Q: The target is an antibiotic biosynthesis monooxygenase from Cyanobacteriota, and the chain shown may be one domain of it. The binder is a nanobody of 124 residues. Which surface of the target does the binder cover?
Target sequence: MTILTVIARIQAKPGMEKQMQQDLLDIVKPTRSEAGCITFDLLTDTNNPTIFMLYENWESQAALDAHFEQPYVKRVLAAYEVTLAEPIVANFLRKIEP
Starting binder sequence: QVQLVESGGGLVQPGGSLRLSCAASGFTSPRLNKAWFRQAPGKEREGVSWLSAGSDIMTYVDSVKDRFTISRHNANNTVYLQMNMLKPEDTAIYYCAASWFELGPSSARYYAYWGQGTQVTVSS

Co-folded model of the target and the binder:
């Protein structure tokens, strides 16, 4: 089993920081309950309040694919029309062990 | 609301060419990653070509490399798919799709916006 790690950088438009935070926070608990979700953490940059990061670990690509079918995820994606400043930069990663 | 409308499909003989257009409206910012998918009768929808949001990275599924070209006209917010040397196996409904990712994952599941599709038929 190869764990899939995702790190996504999501930048809110100036003035939309609180809305972006709430939108993302609302999916944290439901996402953590999904089959195959190991980690799903919402992070904010301590120096730039417009920058949010998602740190995620998933058991499989299939689990991550299923996550994007969830209605609460689709709602956040639609909200980006109002809230998102820049295209999302996401990296799909595997851990390198010592 | 973001809306995508495809046009340019039609009936063409093998070896012929078509240019598909995807007009986008309702976008304010940021610019979206755009992709073309297709679905042949009885088959799963598959990715054809992808154009990154800001970096002009263009990728293609192997079966269309050297025959299809994705491009963007910045002034009119329109993405094109130039399809040359068409084969019967290219027959499908072609869909324009958009996502919020800078570089789109290849899977259709990551695309938030979809057009209605335009039929391309290559008959021998």

A: Residues are numbered sequentially along each chain, so the nanobody numbers follow no antibody scheme. Structures and binding effects alike are computed here, not measured in a laboratory, and whether any of these designs really binds is unknown.

The modelled site has three parts. Helices supply Gln61, Leu64, Asp65, Phe68, Glu69, Leu77, Ala78, Tyr80 and Glu81. A loop runs from Leu84 through Ala85, Glu86 and Pro87 to Ile88, and strand residues Val89, Ala90 and Phe92 lie beyond it. The surface is therefore largely greasy, with acidic groups at Asp65, Glu69, Glu81 and Glu86.

The binder meets it mostly with CDR3. Its Trp100 reaches Leu77, Tyr80, Glu81, Leu84 and Ile88, its Phe101 sits on Phe68, Ile88 and Ala90, and its Tyr110 and Tyr113 work near the acidic residues. CDR1 and CDR2 touch the 84 to 87 loop through Pro30 and Ala53.

Q: Take Arg109 to Ser, near the end of CDR3. What does trading a long, charged side chain for a small polar one do?

A: The substitution is predicted to be helpful, and it becomes part of the current lead. Arg109 touches the target's Asp65 and forms a salt bridge with Glu69. Ser109 still touches Asp65 and makes a hydrogen bond to Glu69 instead, while the binder's Tyr110 gains contact with Leu64. One possible reason is that a neutral side chain gives up less favorable contact with water when it is buried than a charged one does.

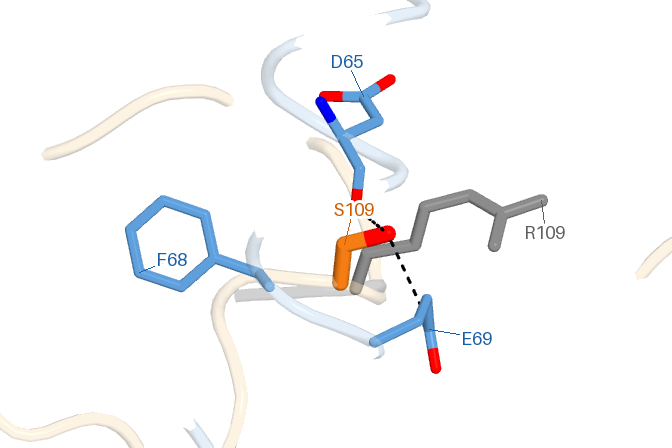
Close-up of Arg109 to Ser, with the old side chain in gray, the new one in orange and the target's Asp65, Phe68 and Glu69 in blue. In every panel, a dashed line is a polar contact in that particular model; only those that persist from model to model count as bonds in the text.

Q: With Ser109 in place, consider Ala53 to Val in CDR2. It adds a little greasy bulk.

A: This variant is predicted to weaken binding by a large margin, so Ala53 stays. Ala53 rests against the target's Pro87, but Val53 has no steady contact with the target. Pro30, in CDR1, also loses Leu84, Ala85 and Glu86. The likely reading is that there is little spare room beside Pro87, and the added bulk disturbs the fit.

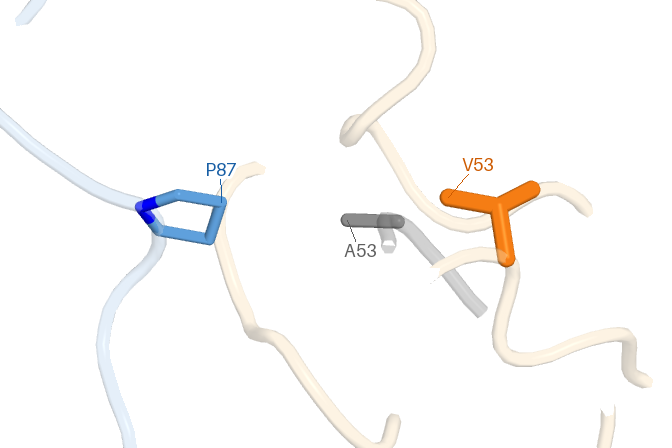
Close-up of Ala53 to Val beside the target's Pro87.

Q: Next come two substitutions together: Phe27 to Val in CDR1 and Ala112 to Gly in CDR3. What happens?

A: The pair is predicted to be very harmful, and neither change is kept. In the current lead, Phe27 has no steady contact with the target, while Ala112 touches Leu77. The model gives no reliable placement for the variant, so there are no new contacts to compare. Glycine is more flexible than alanine and might loosen the loop, but the two changes were never separated, so neither can be blamed.

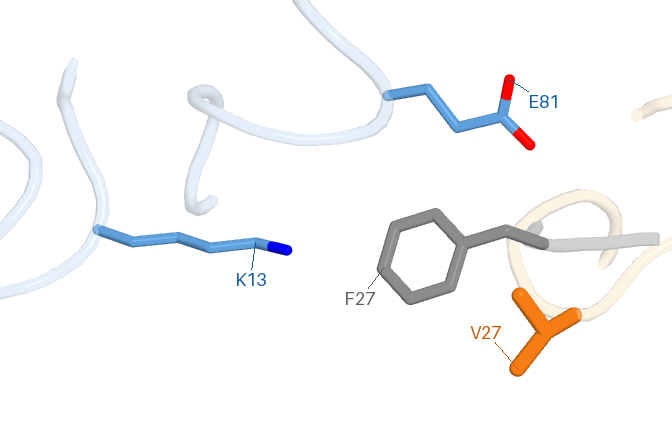
Close-up of Phe27 to Val, with the target's Lys13 and Glu81.

Q: What about Pro105 to Phe, in the middle of CDR3? It offers an aromatic ring to a greasy area.

A: The modelled interaction gets much weaker, and Pro105 remains. Pro105 sits against the target's Phe92. For Phe105 the prediction yields no trustworthy pose, so its contacts cannot be read. Phenylalanine is larger and lacks proline's rigid ring, so a poorer loop fit is plausible but not shown.

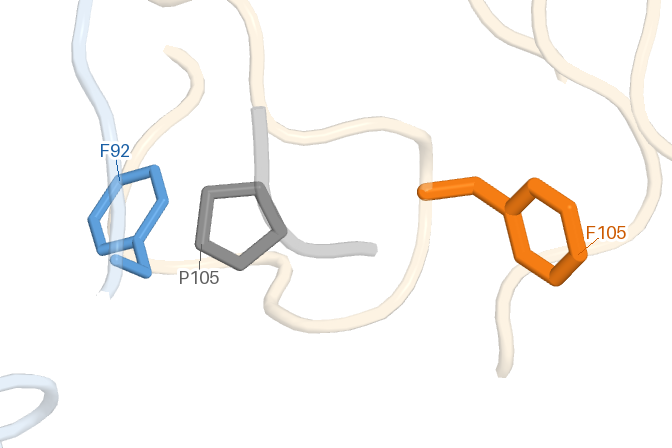
Close-up of Pro105 to Phe, laid onto the earlier design's pose, with the target's Phe92.

Q: Now two more substitutions together: Ser29 to Val in CDR1 and Gly54 to Arg in CDR2.

A: Together they are predicted to strengthen binding, and both join Ser109 in the current lead. Ser29 only grazes Lys13 and Leu84, and Gly54 has no steady contact. Afterwards Val29 rests on Glu86, while Arg54 forms a salt bridge with Glu86 and touches Pro87. The side chain of Thr28 gains a hydrogen bond to the backbone of Glu81, and Tyr110 gains contact with Asp65. Pro30 gives up Leu84, Ala85 and Glu86. A positive charge suits acidic Glu86, but this variant alone cannot say how much each substitution contributes.

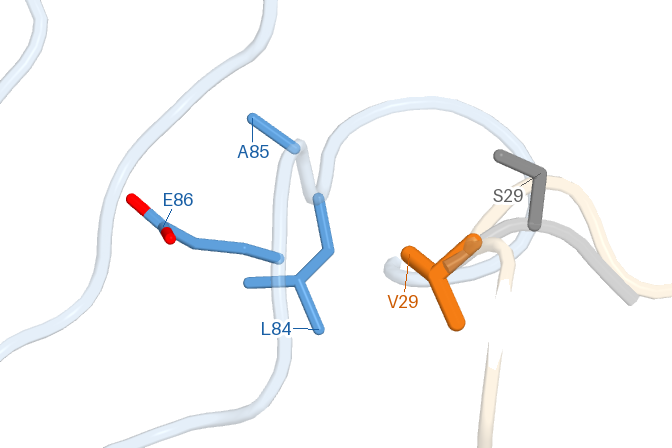
Close-up of Ser29 to Val, with the target's Leu84, Ala85 and Glu86.

Q: From that lead, how does Leu103 to Asp in CDR3 fare? It swaps a greasy side chain for an acidic one.

A: It is predicted to be very harmful, so Leu103 is retained. Leu103 lies at the edge of contact with the target's Ala90 and Phe92, and Asp103 has no steady contact at all. Arg54 loses its touch on Pro87, and Tyr110 loses its contact with Asp65. A negative charge is probably a poor match for the greasy surface around Ala90 and Phe92.

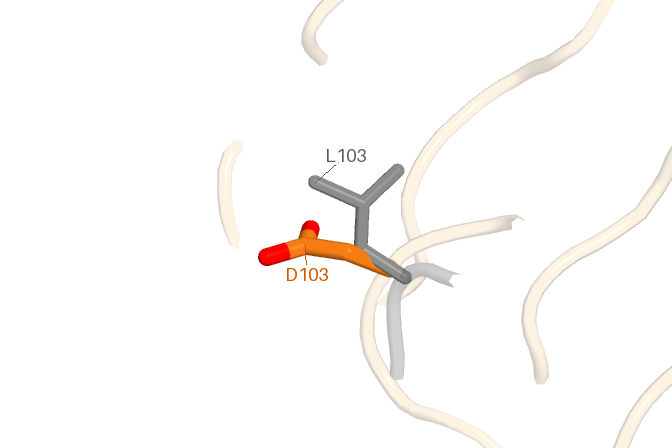
Close-up of Leu103 to Asp, where no target residue is close enough to be drawn.

Q: Consider Pro105 to Phe combined with Ser107 to Arg, both in CDR3. Does a new positive charge change the picture?

A: Binding is predicted to weaken greatly, and neither substitution is adopted. Arg107 does gain a salt bridge with Asp65 and contact with Gln61, where Ser107 barely reached Asp65. Phe105, however, has no steady contact, whereas Pro105 touched Phe92. Leu103 and Tyr110 pick up Phe92 and Phe101 picks up Leu77, but Phe101 loses Ala90, Ser109 loses its hydrogen bond to Glu69, and Arg54 loses Pro87. The new salt bridge apparently does not make up for the rest, though the pair does not show which change costs more.

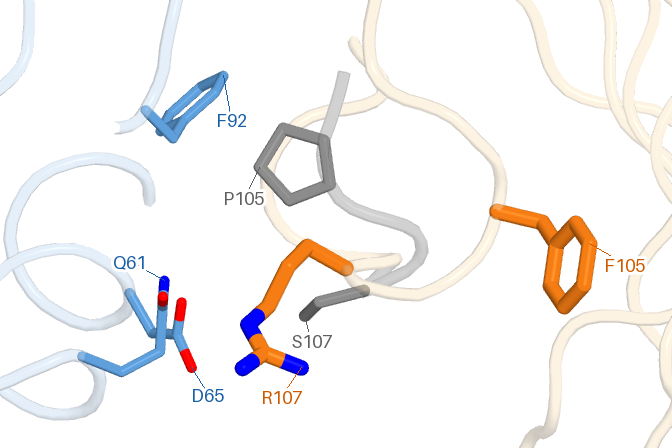
Close-up of Ser107 to Arg and Pro105 to Phe, with the target's Gln61, Asp65 and Phe92.

Q: What does Glu102 to Ala do? This CDR3 position would lose its charge and most of its side chain.

A: The variant is predicted to be far worse than the current lead, and Glu102 stays. The backbone at 102 keeps its hydrogen bond with the backbone of Ile88 in both versions. The reported losses lie in CDR2: Ala53 and Arg54 both leave Pro87, and Arg54 loses its salt bridge with Glu86. The contacts do not explain why a change at 102 is felt there.

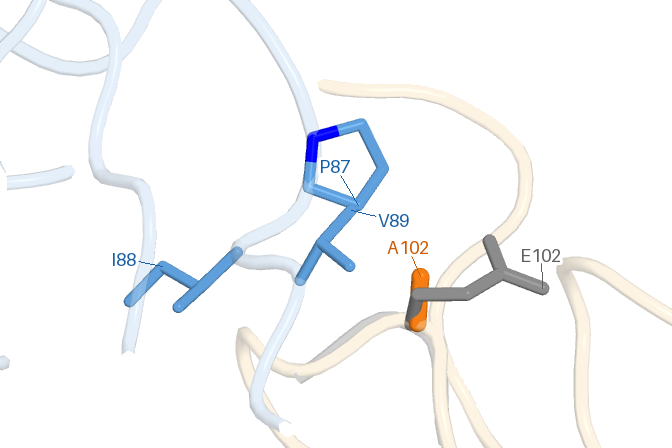
Close-up of Glu102 to Ala, with the target's Pro87, Ile88 and Val89.

Q: Pro105 to Phe can also be tried by itself on the present lead, which carries Val29, Arg54 and Ser109. What is the result?

A: It is again predicted to be strongly harmful, and Pro105 is kept. This time the model places the new side chain, and Phe105 touches Phe92 just as Pro105 did. Elsewhere, Ala53 loses Pro87, Trp100 loses its contact with Ile88, and Tyr110 loses Leu64. Keeping the local contact is evidently not enough, and the larger side chain may fit only at the expense of its neighbors.

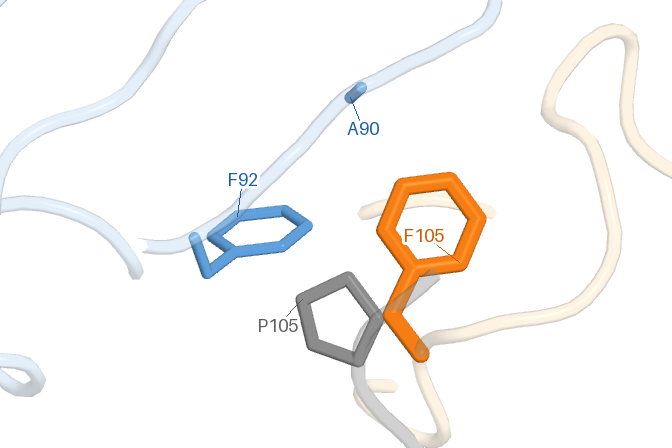
Close-up of Pro105 to Phe, with the target's Ala90 and Phe92.

Q: Tyr110 to Leu, late in CDR3, keeps a greasy side chain but drops the hydroxyl and the ring. How does it do?

A: The modelled interaction becomes much weaker, so Tyr110 remains. Tyr110 hydrogen bonds to Gln61 and Asp65 and touches Leu64, Asp65 and Phe68. Leu110 holds on to Phe68 and adds Phe92, but both hydrogen bonds vanish. Trp100 also loses contact with Ile88, and Ser109 its hydrogen bond to Glu69. Leucine has no polar group to offer Gln61 or Asp65, which probably accounts for part of the loss.

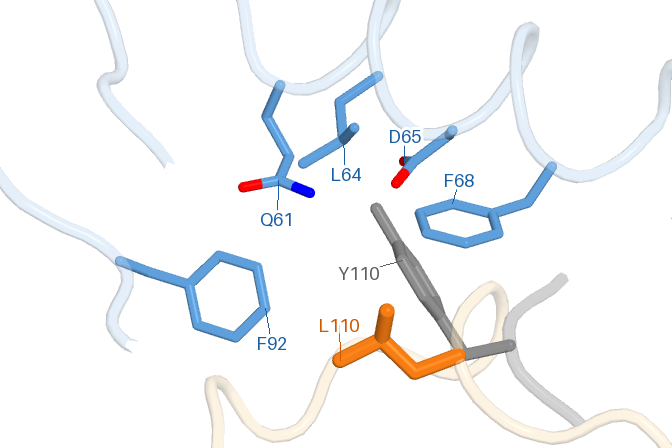
Close-up of Tyr110 to Leu, with the target's Gln61, Leu64, Asp65, Phe68 and Phe92.

Q: Suppose Glu102 to Ala is paired with Ser107 to Arg.

A: The pair is predicted to be very harmful, and the current lead is unchanged. Ala102 keeps the backbone hydrogen bond with Ile88 and now touches Pro87 and Val89. Arg107 contacts Gln61 and forms a salt bridge with Asp65. Against that, Pro105 loses Phe92 and Tyr110 loses its hydrogen bond to Asp65, though it gains contact with Phe92. Ser109 switches its hydrogen bond from Glu69 to Asp65. The gains seem not to cover the losses, and the pair cannot divide the blame.

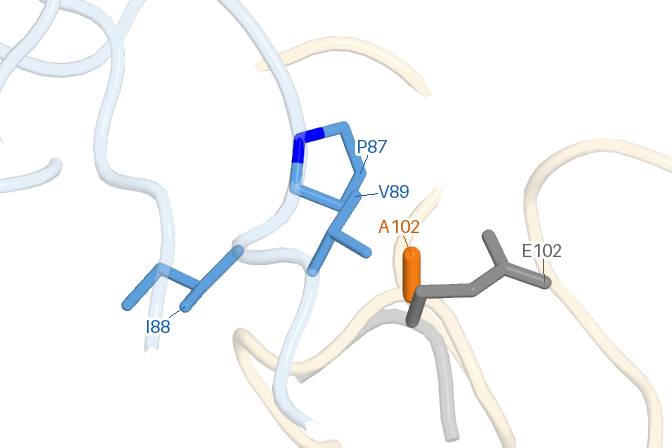
Close-up of Glu102 to Ala, with the target's Pro87, Ile88 and Val89.

Q: Phe101 to Ile is a change in CDR3 from an aromatic side chain to a smaller, branched one. What follows?

A: Predicted binding drops sharply, and Phe101 is retained. Phe101 covers Phe68, Ile88 and Ala90, while Ile101 keeps the first two and loses Ala90. Ala53 also leaves Pro87, Trp100 leaves Ile88, and Pro105 leaves Phe92. New contacts from Arg54 to Val89, Leu103 to Phe92 and Ser109 to Glu69 do not offset this in the prediction. Isoleucine is greasy too, so the likelier shortfall is in size and aromatic surface.

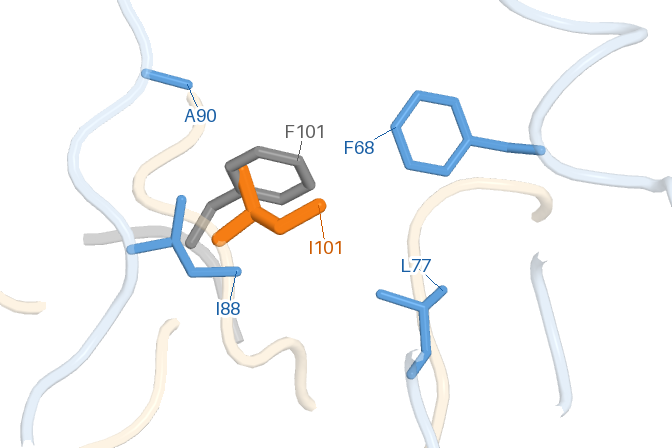
Close-up of Phe101 to Ile, with the target's Phe68, Leu77, Ile88 and Ala90.

Q: What if position 29 goes back, Val29 to Ser, while Arg54 stays?

A: The variant is predicted to be much weaker, so Val29 is kept. Val29 rests on Glu86, and Ser29 has no steady contact. Thr28 loses its hydrogen bond to the backbone of Glu81, and Ala53 and Arg54 both lose Pro87. This isolates one point: with Arg54 present, the model favors valine over serine at 29. Serine is smaller and more polar, so it probably covers the loop less well.

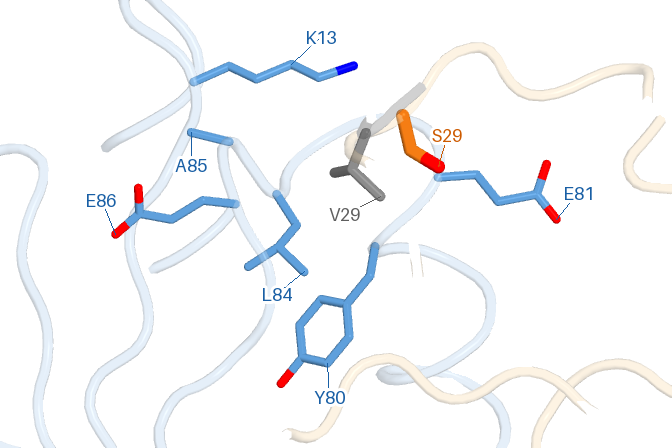
Close-up of Val29 to Ser, with the target's Lys13, Tyr80, Glu81, Leu84, Ala85 and Glu86.

Q: And Glu102 to Ile, which puts a bulky greasy side chain where the acid is?

A: This substitution is predicted to be strongly harmful, and Glu102 stays. Ile102 gains contact with Pro87 and keeps the backbone hydrogen bond with Ile88, and Ser109 gains contact with Glu69. Yet Ala53 and Arg54 lose Pro87, and the salt bridge from Arg54 to Glu86 disappears, as it did with Ala102 alone. Losing the acid is common to both variants, but the contacts do not reveal what the acid contributes.

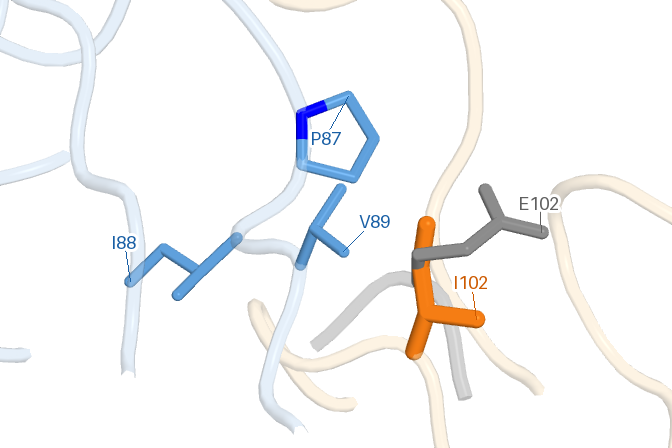
Close-up of Glu102 to Ile, with the target's Pro87, Ile88 and Val89.

Q: Trp100 to Met exchanges CDR3's largest aromatic side chain for a slim, flexible one. Does the site tolerate it?

A: It does not in the prediction: the modelled interaction gets far weaker, and Trp100 remains. The tryptophan side chain hydrogen bonds to the backbone of Leu77 and touches Leu77, Tyr80, Glu81, Leu84 and Ile88. Met100 retains Tyr80, Glu81 and Leu84, along with the backbone hydrogen bond to Ile88, but loses the rest. Tyr113 also loses its hydrogen bond to Glu81 and its contact there, and Tyr110 loses contact with Asp65. Val29 gains Pro87 and Ser109 gains Glu69. Methionine cannot replace tryptophan's side-chain hydrogen bond or its broad surface, which likely matters here.

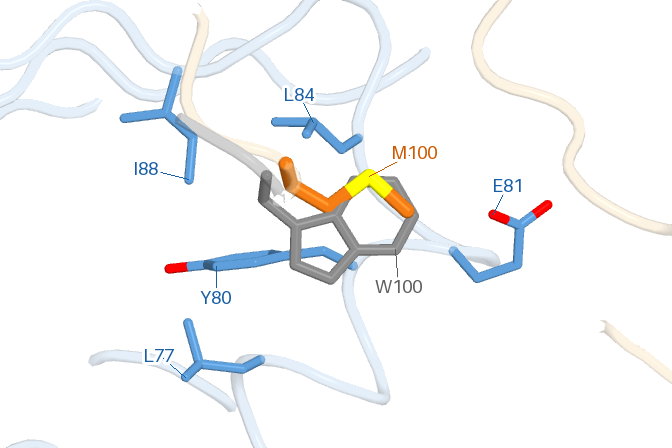
Close-up of Trp100 to Met, with the target's Leu77, Tyr80, Glu81, Leu84 and Ile88.

Q: Returning to position 109, what does Ser109 to Val do? It gives up the hydroxyl for a greasy side chain.

A: It is predicted to be helpful, and Val109 joins Val29 and Arg54 in the current lead. Ser109's hydrogen bond to Glu69 is gone, but Val109 touches Asp65, Phe68 and Glu69. Glu102 gains contact with Val89, and Tyr110's side chain adds a hydrogen bond to the backbone of Asp65. A small greasy side chain suits neighboring Phe68, and covering it may be worth more than the lost hydrogen bond.

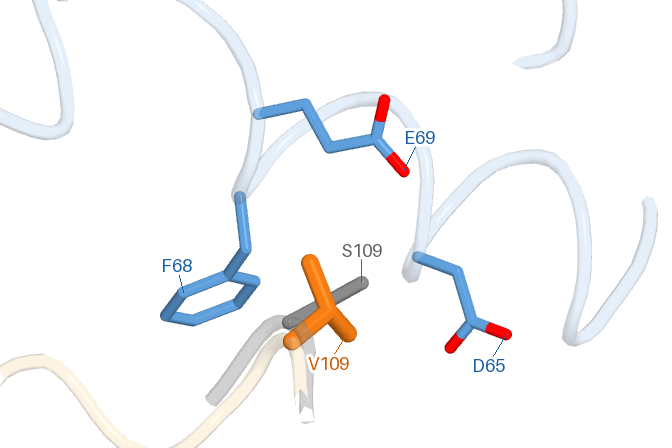
Close-up of Ser109 to Val, with the target's Asp65, Phe68 and Glu69.

Q: Now Ser107 to Arg by itself, on the lead with Val109. Is the added charge useful when nothing else changes?

A: It is predicted to be very harmful, so Ser107 is kept. Ser107 has no steady contact, while Arg107 touches Gln61 and forms a salt bridge with Asp65. Tyr110, however, loses its hydrogen bonds to Asp65, both to the side chain and to the backbone, and Trp100 loses contact with Ile88. An exposed salt bridge often adds little, and here it seems not to repay those losses.

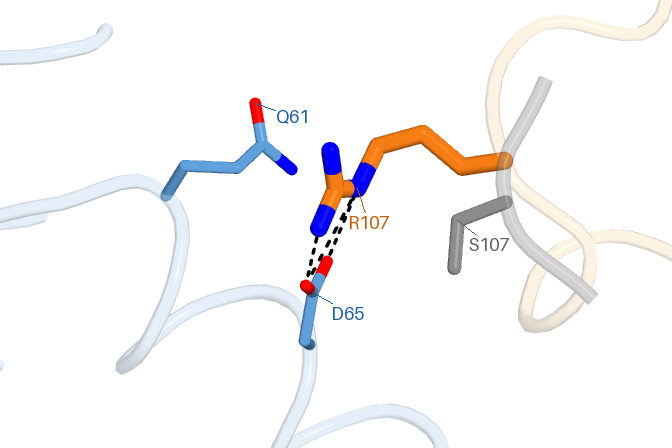
Close-up of Ser107 to Arg, with the target's Gln61 and Asp65.

Q: Does Pro105 to Phe behave differently now that Val109 is present?

A: No, binding is still predicted to weaken greatly, and Pro105 stays. Phe105 touches Ala90 as well as Phe92, so its own contacts grow. Phe101 gains Leu77 but loses Ala90, Ala53 loses Pro87, and Trp100 loses Ile88. As before, the bulkier side chain seems to gain its place at its neighbors' expense.

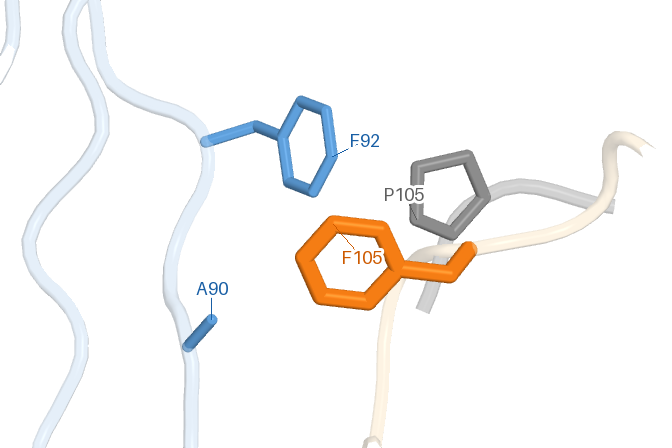
Close-up of Pro105 to Phe, with the target's Ala90 and Phe92.

Q: Which design is the overall best, and how does it compare with the start?

A: It is the lead carrying Ser29 to Val, Gly54 to Arg and Arg109 to Val, and it is predicted to bind far better than the starting design. The model is confident of its interface, though that is still not evidence of real binding.
Final binder sequence: QVQLVESGGGLVQPGGSLRLSCAASGFTVPRLNKAWFRQAPGKEREGVSWLSARSDIMTYVDSVKDRFTISRHNANNTVYLQMNMLKPEDTAIYYCAASWFELGPSSAVYYAYWGQGTQVTVSS

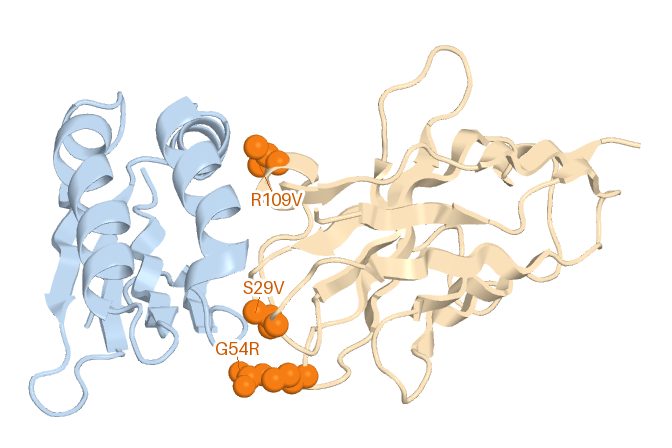
The whole final complex, with the target in pale blue, the binder in pale orange and the side chains that differ from the start as orange spheres.

Q: What, then, does this target want from a binder?

A: The predictions favor a broad aromatic anchor in CDR3. Trp100 should cover Leu77, Tyr80, Glu81, Leu84 and Ile88 and hydrogen bond to the backbone of Leu77, while Phe101 covers Phe68, Ile88 and Ala90. The slimmer methionine and isoleucine both fare much worse. Position 110 wants tyrosine, which combines contact with Phe68 and hydrogen bonds to Gln61 and Asp65; leucine keeps only the greasy half.

At 109, a small neutral side chain is favored over arginine, with valine ahead of serine. Around the 84 to 87 loop, the model favors valine at 29 when arginine is at 54, and alanine rather than valine at 53. Arg54 pairs sensibly with Glu86, but its own share of the benefit was never isolated.

Some things are best avoided. Phenylalanine at 105 is predicted to be harmful on every lead tried, even when it touches Phe92, so proline is the safer choice. Arginine at 107 shows that a new salt bridge can come with a net predicted loss. An acid at 103 looks unsuited to the greasy surface near Ala90 and Phe92. Glutamate at 102 is worth keeping, since alanine and isoleucine both do much worse, although the reason remains unclear. More broadly, a new contact is worth having only if the contacts around it survive.